# Residue replacements in a minibinder against a Shimia DUF306 protein

The target was a DUF306 domain-containing protein from Shimia.

Target sequence: MTRLILVLGLWLLAACSPDETLTKYGGANFDWRLIKIDNRLVSYHNVIRFDETGAVTGAGPCQTFTANQTAPYPWFVLENLSVSEPSEVACQLAKEDAAFFAALRDMTLVEVAGARLILSDDAGREMYFTGVANGG

Starting binder: SEEEAFRRHRRILRSLARMYMRAAKNKRARRELIAELRALLEEMERHHHHHPPPPPAPPEEEEEFEEQERQLYRMAERWLREMLALQ

This is the structural model for those sequences.
């Protein structure tokens, strides 16, 4: 077991400790609309949400997903990623959908600044999101 | 400007994150991170005390900037505590 895992486990197990996940740093303040991957505007519309329990929900252009994100800020670690079954109706954006999930799986760092959320990986690739009002 | 502050904030966070990864595995790197975190926290405290209230600005911009600074400070203070606990 690595020292990073032990540190994360200690913080997550402290029942009275403040939440130090993305939620405490503004991640639950908005629904997050994807704007760009690697500086290229996406051709589709989707939203990702982070809630107070560490649950992550959202969609690529074709498939929905759920996951957990409980790593302390600014670390981004998706766990238990579960992607929905493809629709019986063919999706014209299947390639974009695969690219979305490939990028998302690679992200290791998150930064939130007001209505801006940026995921990045260790190679410097980014996914840029803007905050939109939480869906009622 | 807001964009400049945002890019500076990101640059600092990414630099500290790289140091953190090394500090998890190396006592010398850990001491270096501790020093950087102390310097950052001191600088942020001086900046807060040294700046007079700015001229009137849209409240949304002022609140967003202060929130970014508060978030960076919160993270840096937590990391300093974690690194000192490993000493």
């Amino acid at each position: 077991m690595t020292r990073l895992i032990l540190v994360l486990g200690l913080w997550l197990l402290a029942a009275c400790s403040p939440d130090e996940t993305l939620t405490k740093y503004g991640g639950a303040n908005f629904d997050w609309r994807l704007i760009k991957i690697d500086n290229r505007l996406v051709s589709y519309h989707n939203v990702i949400r982070f809630d107070e329990t560490g649950a992550v929900t959202g969609a690529g252009p074709c498939q929905t997903f759920t996951a957990n994100q409980t790593a302390p800020y600014p670390w981004f670690v998706l766990e238990n990623l579960s992607v929905s079954e493809p629709s019986e109706v063919a999706c014209q954006l299947a390639k974009e959908d695969a690219a979305f999930f490939a990028a998302l799986r690679d992200m290791t760092l998150v930064e939130v600044a007001g209505a801006r959320l940026i995921l990045s990986d260790d190679a410097g690739r980014e996914m840029y999101f803007t905050g939109v009002a939480n869906g009622g | 400007s807001e964009e400049e502050a945002f890019r500076r904030h990101r640059r600092i966070l990414r630099s500290l994150a790289r140091m953190y990864m090394r500090a998890a595995k190396n006592k010398r790197a850990r001491r270096e991170l501790i020093a950087e975190l102390r310097a950052l926290l001191e600088e942020m405290e001086r900046h807060h005390h040294h700046h007079p209230p700015p001229p009137p600005a849209p409240p949304e911009e002022e609140e967003e900037f202060e929130e970014q600074e508060r978030q960076l400070y919160r993270m840096a203070e937590r990391w300093l505590r974690e690194m000192l606990a490993l000493q």

All structures and binding outcomes here were predicted by computation, not measured.

## p.Glu64Gln + p.Arg78Lys + p.Trp79Met

On binder helix 3, Glu64 touched target Gly114 and Trp79 lay against target Pro74 and Trp75. Binder Arg78 formed a salt bridge with target Glu20 and a hydrogen bond to the target's Tyr73 backbone. The variant's predicted grip loosened sharply, so the starting design remained the baseline.

Gln64 made no lasting contact, Met79 kept only target Pro74, and Lys78 touched target Glu20 without either polar bond. Binder Arg74 also lost its bridge to that glutamate. Lysine probably could not replace arginine's branched bonding group, though any of the replacements could have contributed.

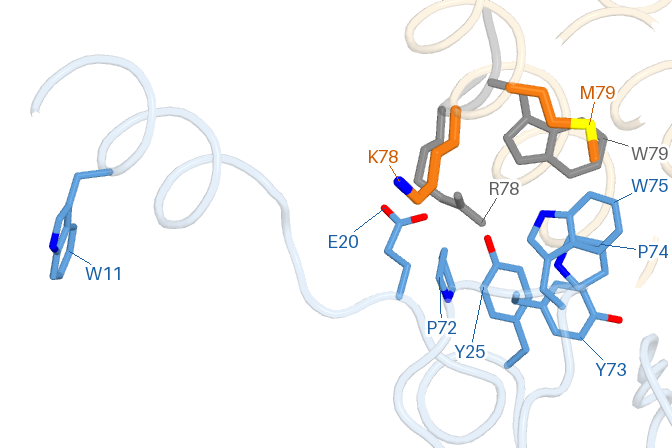
The replacements p.Arg78Lys + p.Trp79Met with target Glu20, Tyr73, Pro74 and Trp75, showing old side chains in gray, new ones in orange and target residues in blue. Each close-up shows one of several predicted models, with close polar atoms joined by dashes; only those that persist from model to model count as bonds in the text.

## p.Arg10Lys + p.Arg78Glu

Arg10, on binder helix 1, touched target Ile118 and paired with target Glu111 and Glu126, while binder Arg78 held target Glu20 and Tyr73. Versus the baseline, predicted binding was far weaker, and the variant was dropped.

No reliable pose emerged, leaving no contacts to read. Placing a glutamate opposite target Glu20 plausibly turned attraction into repulsion.

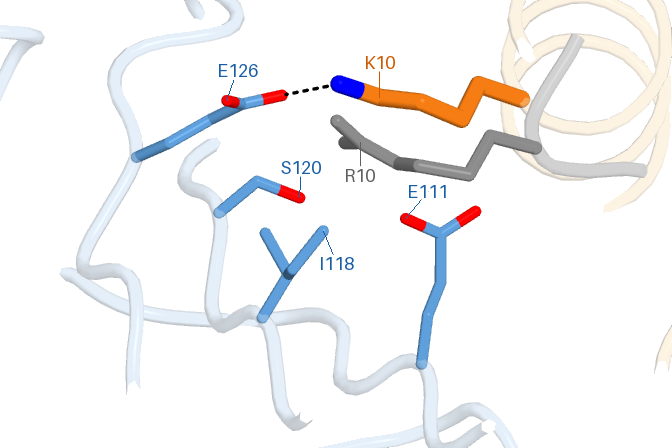
The p.Arg10Lys site with target Glu111, Ile118 and Glu126.

## p.His9Tyr + p.Met21Glu

On binder helix 1, His9 had no stable partner and Met21 rested on target Trp75. The predicted binding outlook was positive, and this variant became the baseline.

Tyr9 stayed unengaged, and Glu21 still touched target Trp75 despite the nearby negative charge of target Asp122. Elsewhere, binder Glu64 gained bonds to target Ala115 and Arg116, and binder Ala17 reached target Leu109, while binder Arg10 and Leu13 lost some contacts. The contacts at the replaced positions did not explain the gain.

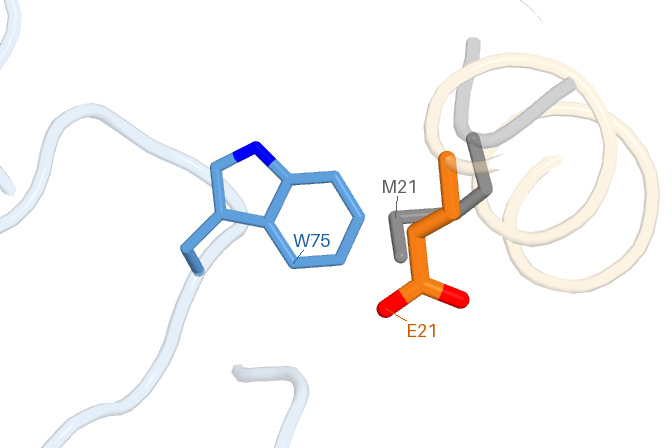
The p.Met21Glu site beside target Trp75.

## p.Phe6Trp + p.Gln71Asn + p.Trp79Phe

Phe6, on binder helix 1, touched target Ala113, Arg116 and Ile118. On helix 3, Gln71 bonded to the target's Tyr25 backbone and Trp79 covered target Pro74 and Trp75. With these replacements introduced, predicted affinity rose, and all three joined the baseline.

Asn71 hydrogen-bonded to the target backbone at both Tyr25 and Val112, so the shorter amide may have fitted better between them. Phe79 preserved the aromatic packing, Trp6 touched only target Arg116, and binder Glu21 gained a hydrogen bond to target Trp75. No single replacement could be credited.

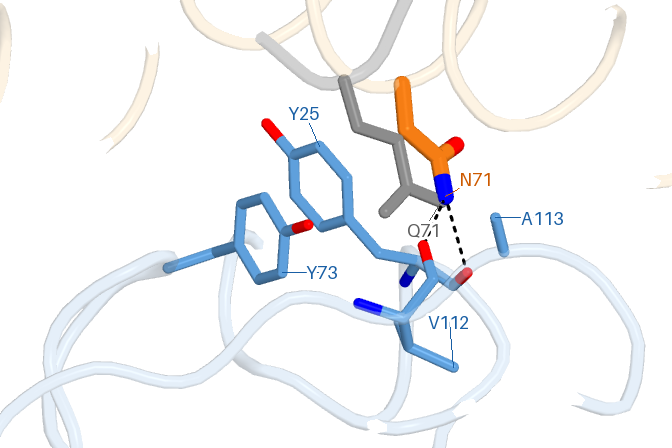
The p.Gln71Asn site among target Tyr25, Tyr73, Val112 and Ala113.

## p.Ala17Leu + p.Asn71Ala + p.Met75Trp

Ala17, on binder helix 1, sat against target Trp75 and Leu109. Binder Asn71 linked target Tyr25 and Val112, and binder Met75 lay on target Tyr73 and Pro74. Assessed for binding, the variant was predicted to hold far less strongly than the baseline and was discarded.

It could not be placed with confidence. Alanine lacks the amide needed for those backbone bonds, and the two larger side chains may have crowded the target loop.

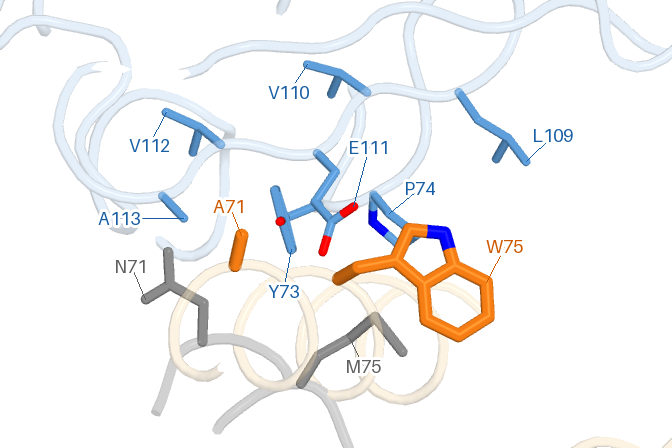
The replacements p.Asn71Ala + p.Met75Trp, laid onto the earlier design's pose, with target Tyr73, Pro74 and Leu109 through Ala113.

## p.Ala17Ile + p.Met75Ser + p.Arg78Val

Binder Ala17, Met75 and Arg78 all met the target loop from Tyr73 to Trp75, with Arg78 also bridging to target Glu20. Next to the baseline, the variant was predicted to bind far worse and was not kept.

The binder adopted a different pose in which none of the new residues made stable contact. Losing both nonpolar packing and a charged anchor probably undermined the original arrangement.

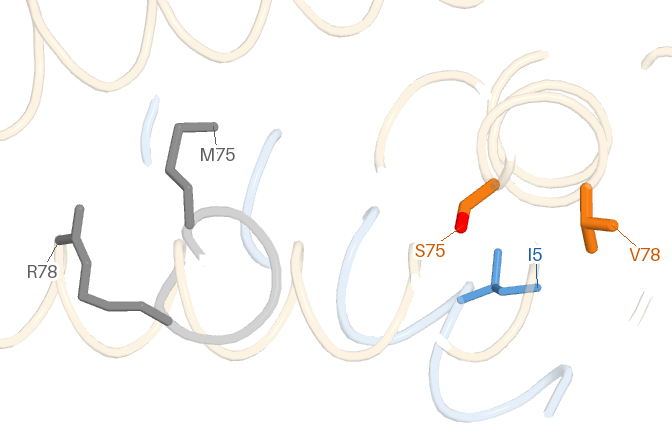
The replacements p.Met75Ser + p.Arg78Val with target Ile5, the old binder laid onto the new pose.

## p.Arg7Glu + p.Glu64Leu

Binder Arg7 had no regular partner, whereas binder Glu64 bonded to the target's Ala115 backbone. The modelled grip neither tightened nor loosened appreciably, so the baseline stood.

Glu7 remained free, and Leu64 settled against target Ala113. That nonpolar contact, with a new salt bridge from binder Glu2 to target Arg116, may have offset the lost bond.

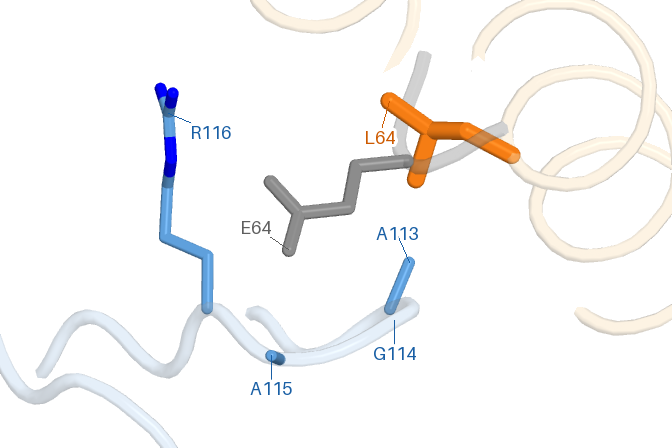
The p.Glu64Leu site with target Ala113 through Arg116.

## p.Leu13Val + p.Lys27Pro + p.Met75Leu

Leu13, on binder helix 1, touched target Tyr73, Pro74 and Glu111, and binder Met75 shared the first two. Lys27, on helix 2, was unengaged. Against the baseline, predicted binding was about equivalent, and nothing carried forward.

Val13 lost target Tyr73 and Leu75 lost target Pro74, but binder Tyr9 gained hydrogen bonds to target Tyr73 and Val112. Between them, the new hydrophobic residues still covered both loop positions, which apparently sufficed.

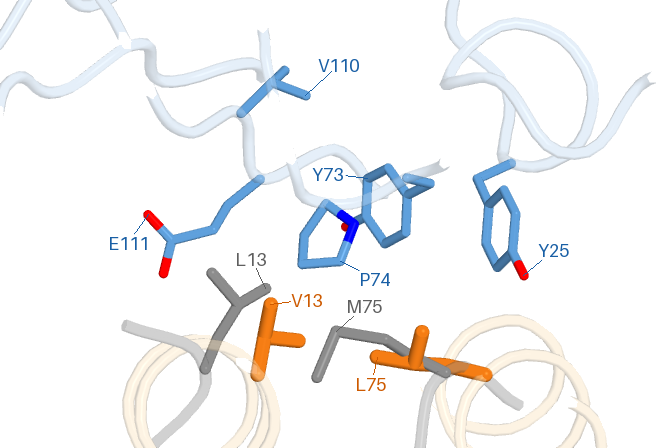
The replacements p.Leu13Val + p.Met75Leu near target Tyr73, Pro74 and Glu111.

## p.Trp6Gln + p.Arg10Tyr + p.Glu64Asp

In the binder, Trp6 leaned on target Arg116, Arg10 paired with target Glu126, and Glu64 bonded to target Ala115. The computed binding outlook was neutral, leaving the baseline unchanged.

Gln6 only grazed its partner, while Asp64 kept the backbone bond. Tyr10 retained packing against target Glu111 and Ile118 and hydrogen-bonded to target Glu126, suggesting that a neutral donor could stand in for the charge.

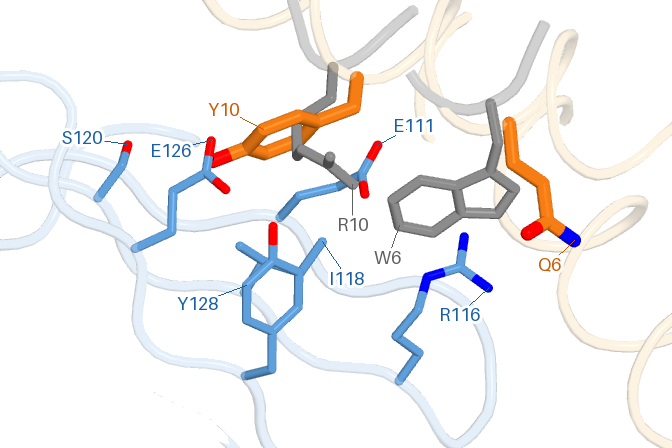
The replacements p.Trp6Gln + p.Arg10Tyr with target Glu111, Arg116, Ile118 and Glu126.

## p.Glu2Val + p.Glu3Asp

Neither glutamate at the binder's N-terminus held the target consistently in the baseline. With both replaced, predicted affinity held steady, and the variant was set aside.

Val2 and Asp3 were equally uninvolved, probably because this tip contributed little to the interface.

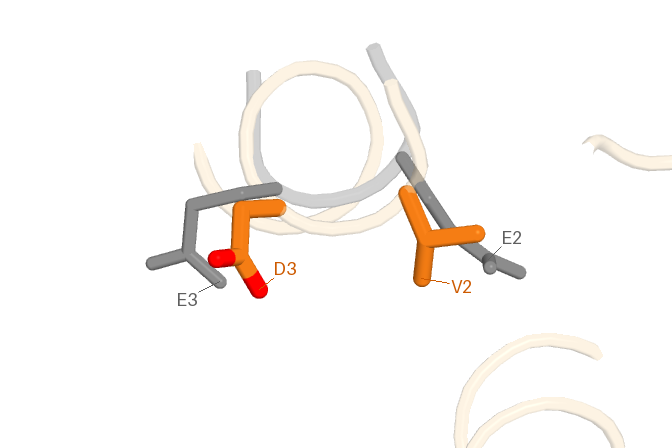
The replacements p.Glu2Val + p.Glu3Asp, with no target residue near enough to draw.

## p.Glu2Val + p.His47Arg

Binder Glu2 and His47, the latter on helix 2, both lacked stable target contacts. When binding was assessed, the variant was predicted to hold about as strongly as the baseline, which stayed.

Neither new residue found a partner, so the shift toward positive charge seemed to matter little at these sites.

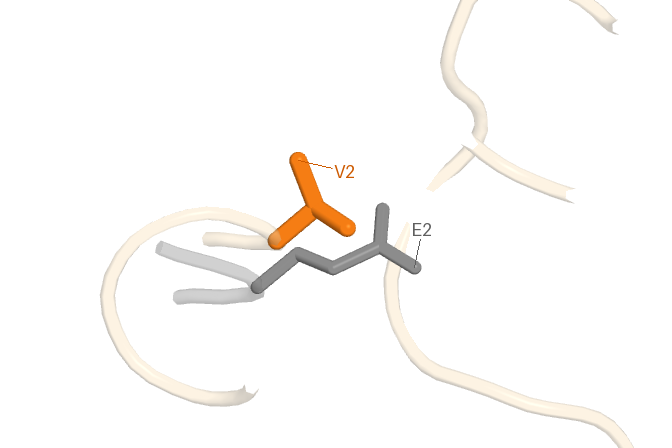
The p.Glu2Val site, with no target residue within drawing range.

## p.Ala17Val + p.Gln68Arg

Binder Ala17 touched target Trp75 and Leu109. Gln68, on helix 3, hydrogen-bonded to target Glu111 and touched target Ala113. Next to the baseline, the variant was expected to bind worse and was dropped.

Val17 added contact with target Pro74, but binder Glu21 stopped packing against target Trp75. Arg68 kept target Ala113 yet lost the hydrogen bond, despite its complementary charge. Crowding at position 17, the missing bond, or both could have been responsible.

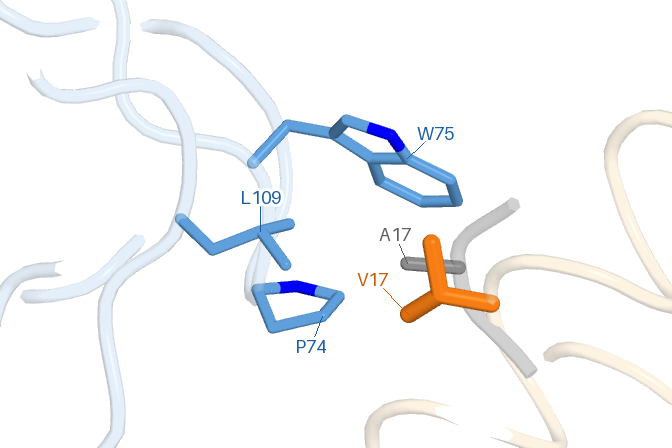
The p.Ala17Val site with target Pro74, Trp75 and Leu109.

## p.Leu13Val + p.Met75Leu

Binder Leu13 and Met75, both touching target Tyr73 and Pro74, were now replaced without the helix 2 proline. The predicted grip was neither tighter nor looser to any clear degree, and the baseline remained.

Val13 kept target Pro74, Leu75 kept target Tyr73, and binder Tyr9 again gained its hydrogen bonds. The proline had apparently not been masking a benefit.

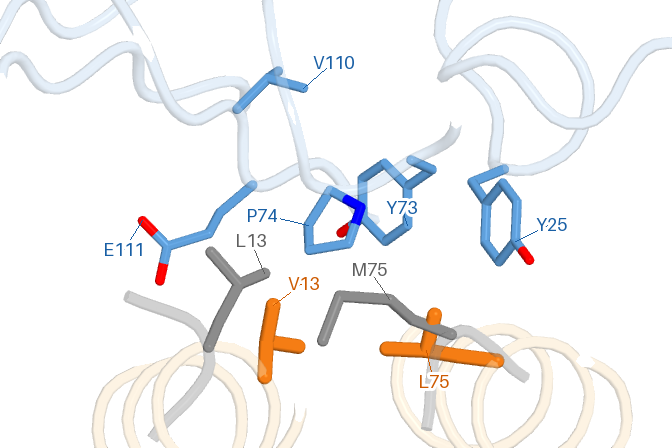
The replacements p.Leu13Val + p.Met75Leu with target Tyr25, Tyr73, Pro74 and Glu111.

## p.Trp6Phe + p.Arg74Gln + p.Leu86Ile

Binder Trp6 touched target Arg116. On helix 3, Arg74 bridged to target Glu20 and lay against target Lys24 and Tyr25, while Leu86 was free. Versus the baseline, computed binding was roughly equivalent, so none was adopted.

Phe6 kept its partner, Ile86 just brushed target Leu13, and Gln74 retained only target Tyr25. Relief from repulsion by target Lys24 may have balanced the lost salt bridge.

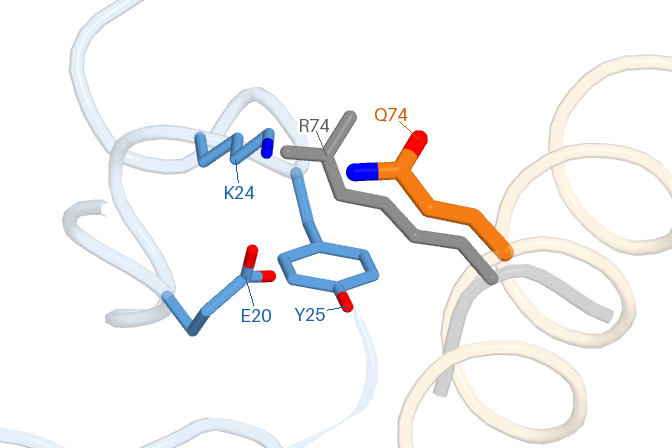
The p.Arg74Gln site with target Glu20, Lys24 and Tyr25.

## p.Glu3Asp + p.Glu82Arg

Binder Glu3 was unengaged, and Glu82, late in helix 3, touched target Leu13. The predicted binding outlook was neutral, and the baseline was retained.

Asp3 stayed free, while Arg82 formed a salt bridge with target Asp19. Ion pairs at an interface's edge compete with water, which may explain the lack of gain.

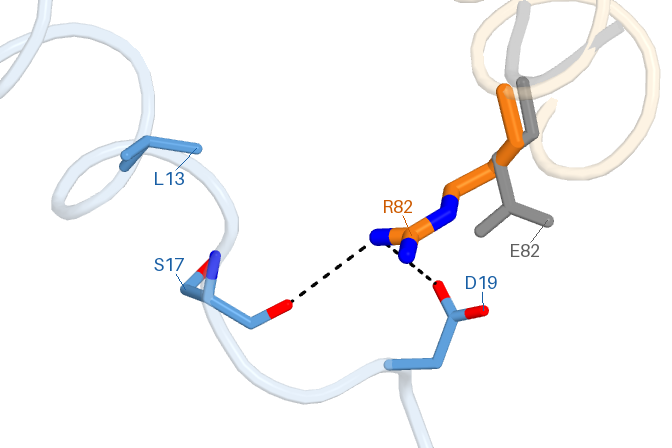
The p.Glu82Arg site with target Leu13, Ser17 and Asp19.

## p.Arg18Gln + p.Glu67Phe

Arg18, on binder helix 1, skimmed target Asp122, and Glu67, on helix 3, touched target Ala113. With these replacements in place, modelled affinity stayed about level, and neither was kept.

Gln18 had no lasting contact, and Phe67 spread over target Ala113 and Gly114. Binder Tyr9 gained hydrogen bonds while binder Glu64 and Gln68 lost theirs, plausibly an even trade.

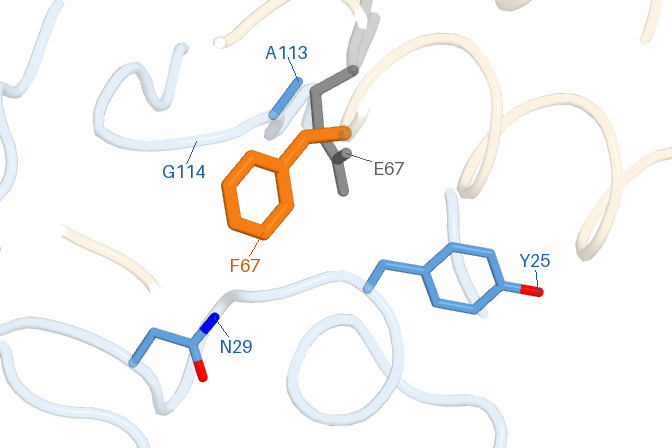
The p.Glu67Phe site with target Tyr25, Asn29, Ala113 and Gly114.

## p.Arg10His + p.Glu64Tyr

Binder Arg10 touched target Glu111 and Ile118 and paired with target Glu126, while binder Glu64 bonded to target Ala115. Assessed for binding, the variant was predicted to roughly match the baseline and did not displace it.

His10 kept the packing and hydrogen-bonded to both target glutamates, again suggesting that hydrogen bonding could replace the salt bridge. Tyr64 exchanged the backbone bond for contact with target Ala113 and Arg116.

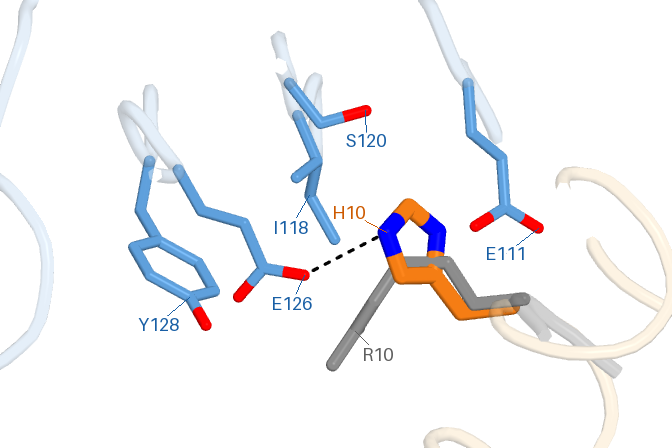
The p.Arg10His site with target Glu111, Ile118 and Glu126.

## The best design and what the predictions favored

The best design carried p.Phe6Trp + p.His9Tyr + p.Met21Glu + p.Gln71Asn + p.Trp79Phe. It was predicted to bind far better than the start, with a confidently modelled interface.

Final sequence: SEEEAWRRYRRILRSLARMYERAAKNKRARRELIAELRALLEEMERHHHHHPPPPPAPPEEEEEFEEQERNLYRMAERFLREMLALQ

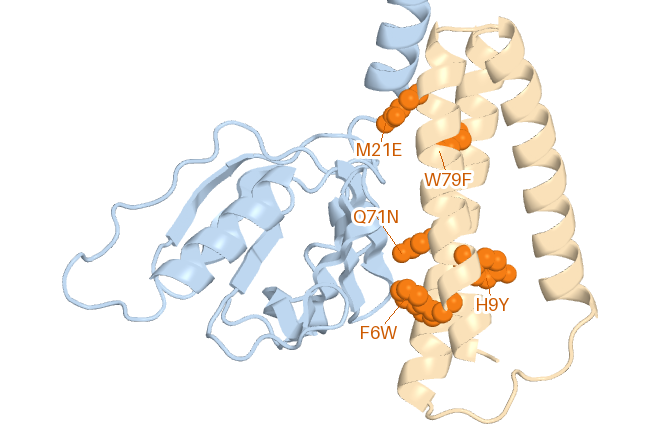
The whole final complex, with the target pale blue, the binder pale orange and side chains that differ from the start as orange spheres.

The predictions favored binder helices 1 and 3 covering the target's Tyr73 to Trp75 loop with nonpolar side chains: medium-sized at 13 and 75, aromatic at 20 and 79, and alanine at 17. Around that patch they favored binder Arg78 linking target Glu20 to the Tyr73 backbone, and binder Asn71 spanning the target backbone at Tyr25 and Val112. Binder Gln68 and Glu21 added hydrogen bonds to target Glu111 and Trp75, respectively.

Binder position 10 accepted arginine, tyrosine or histidine, each touching target Ile118 and bonding to target Glu126. Binder positions 6, 64, 67, 74 and 82 also tolerated varied chemistry.

The predictions argued against replacing binder Arg78 or enlarging binder Ala17, since every such variant fared worse. Lysine at 10, arginine at 68, alanine at 71, tryptophan or serine at 75 and methionine at 79 were also suspect. All of these came with other replacements, so their individual costs remained inferences.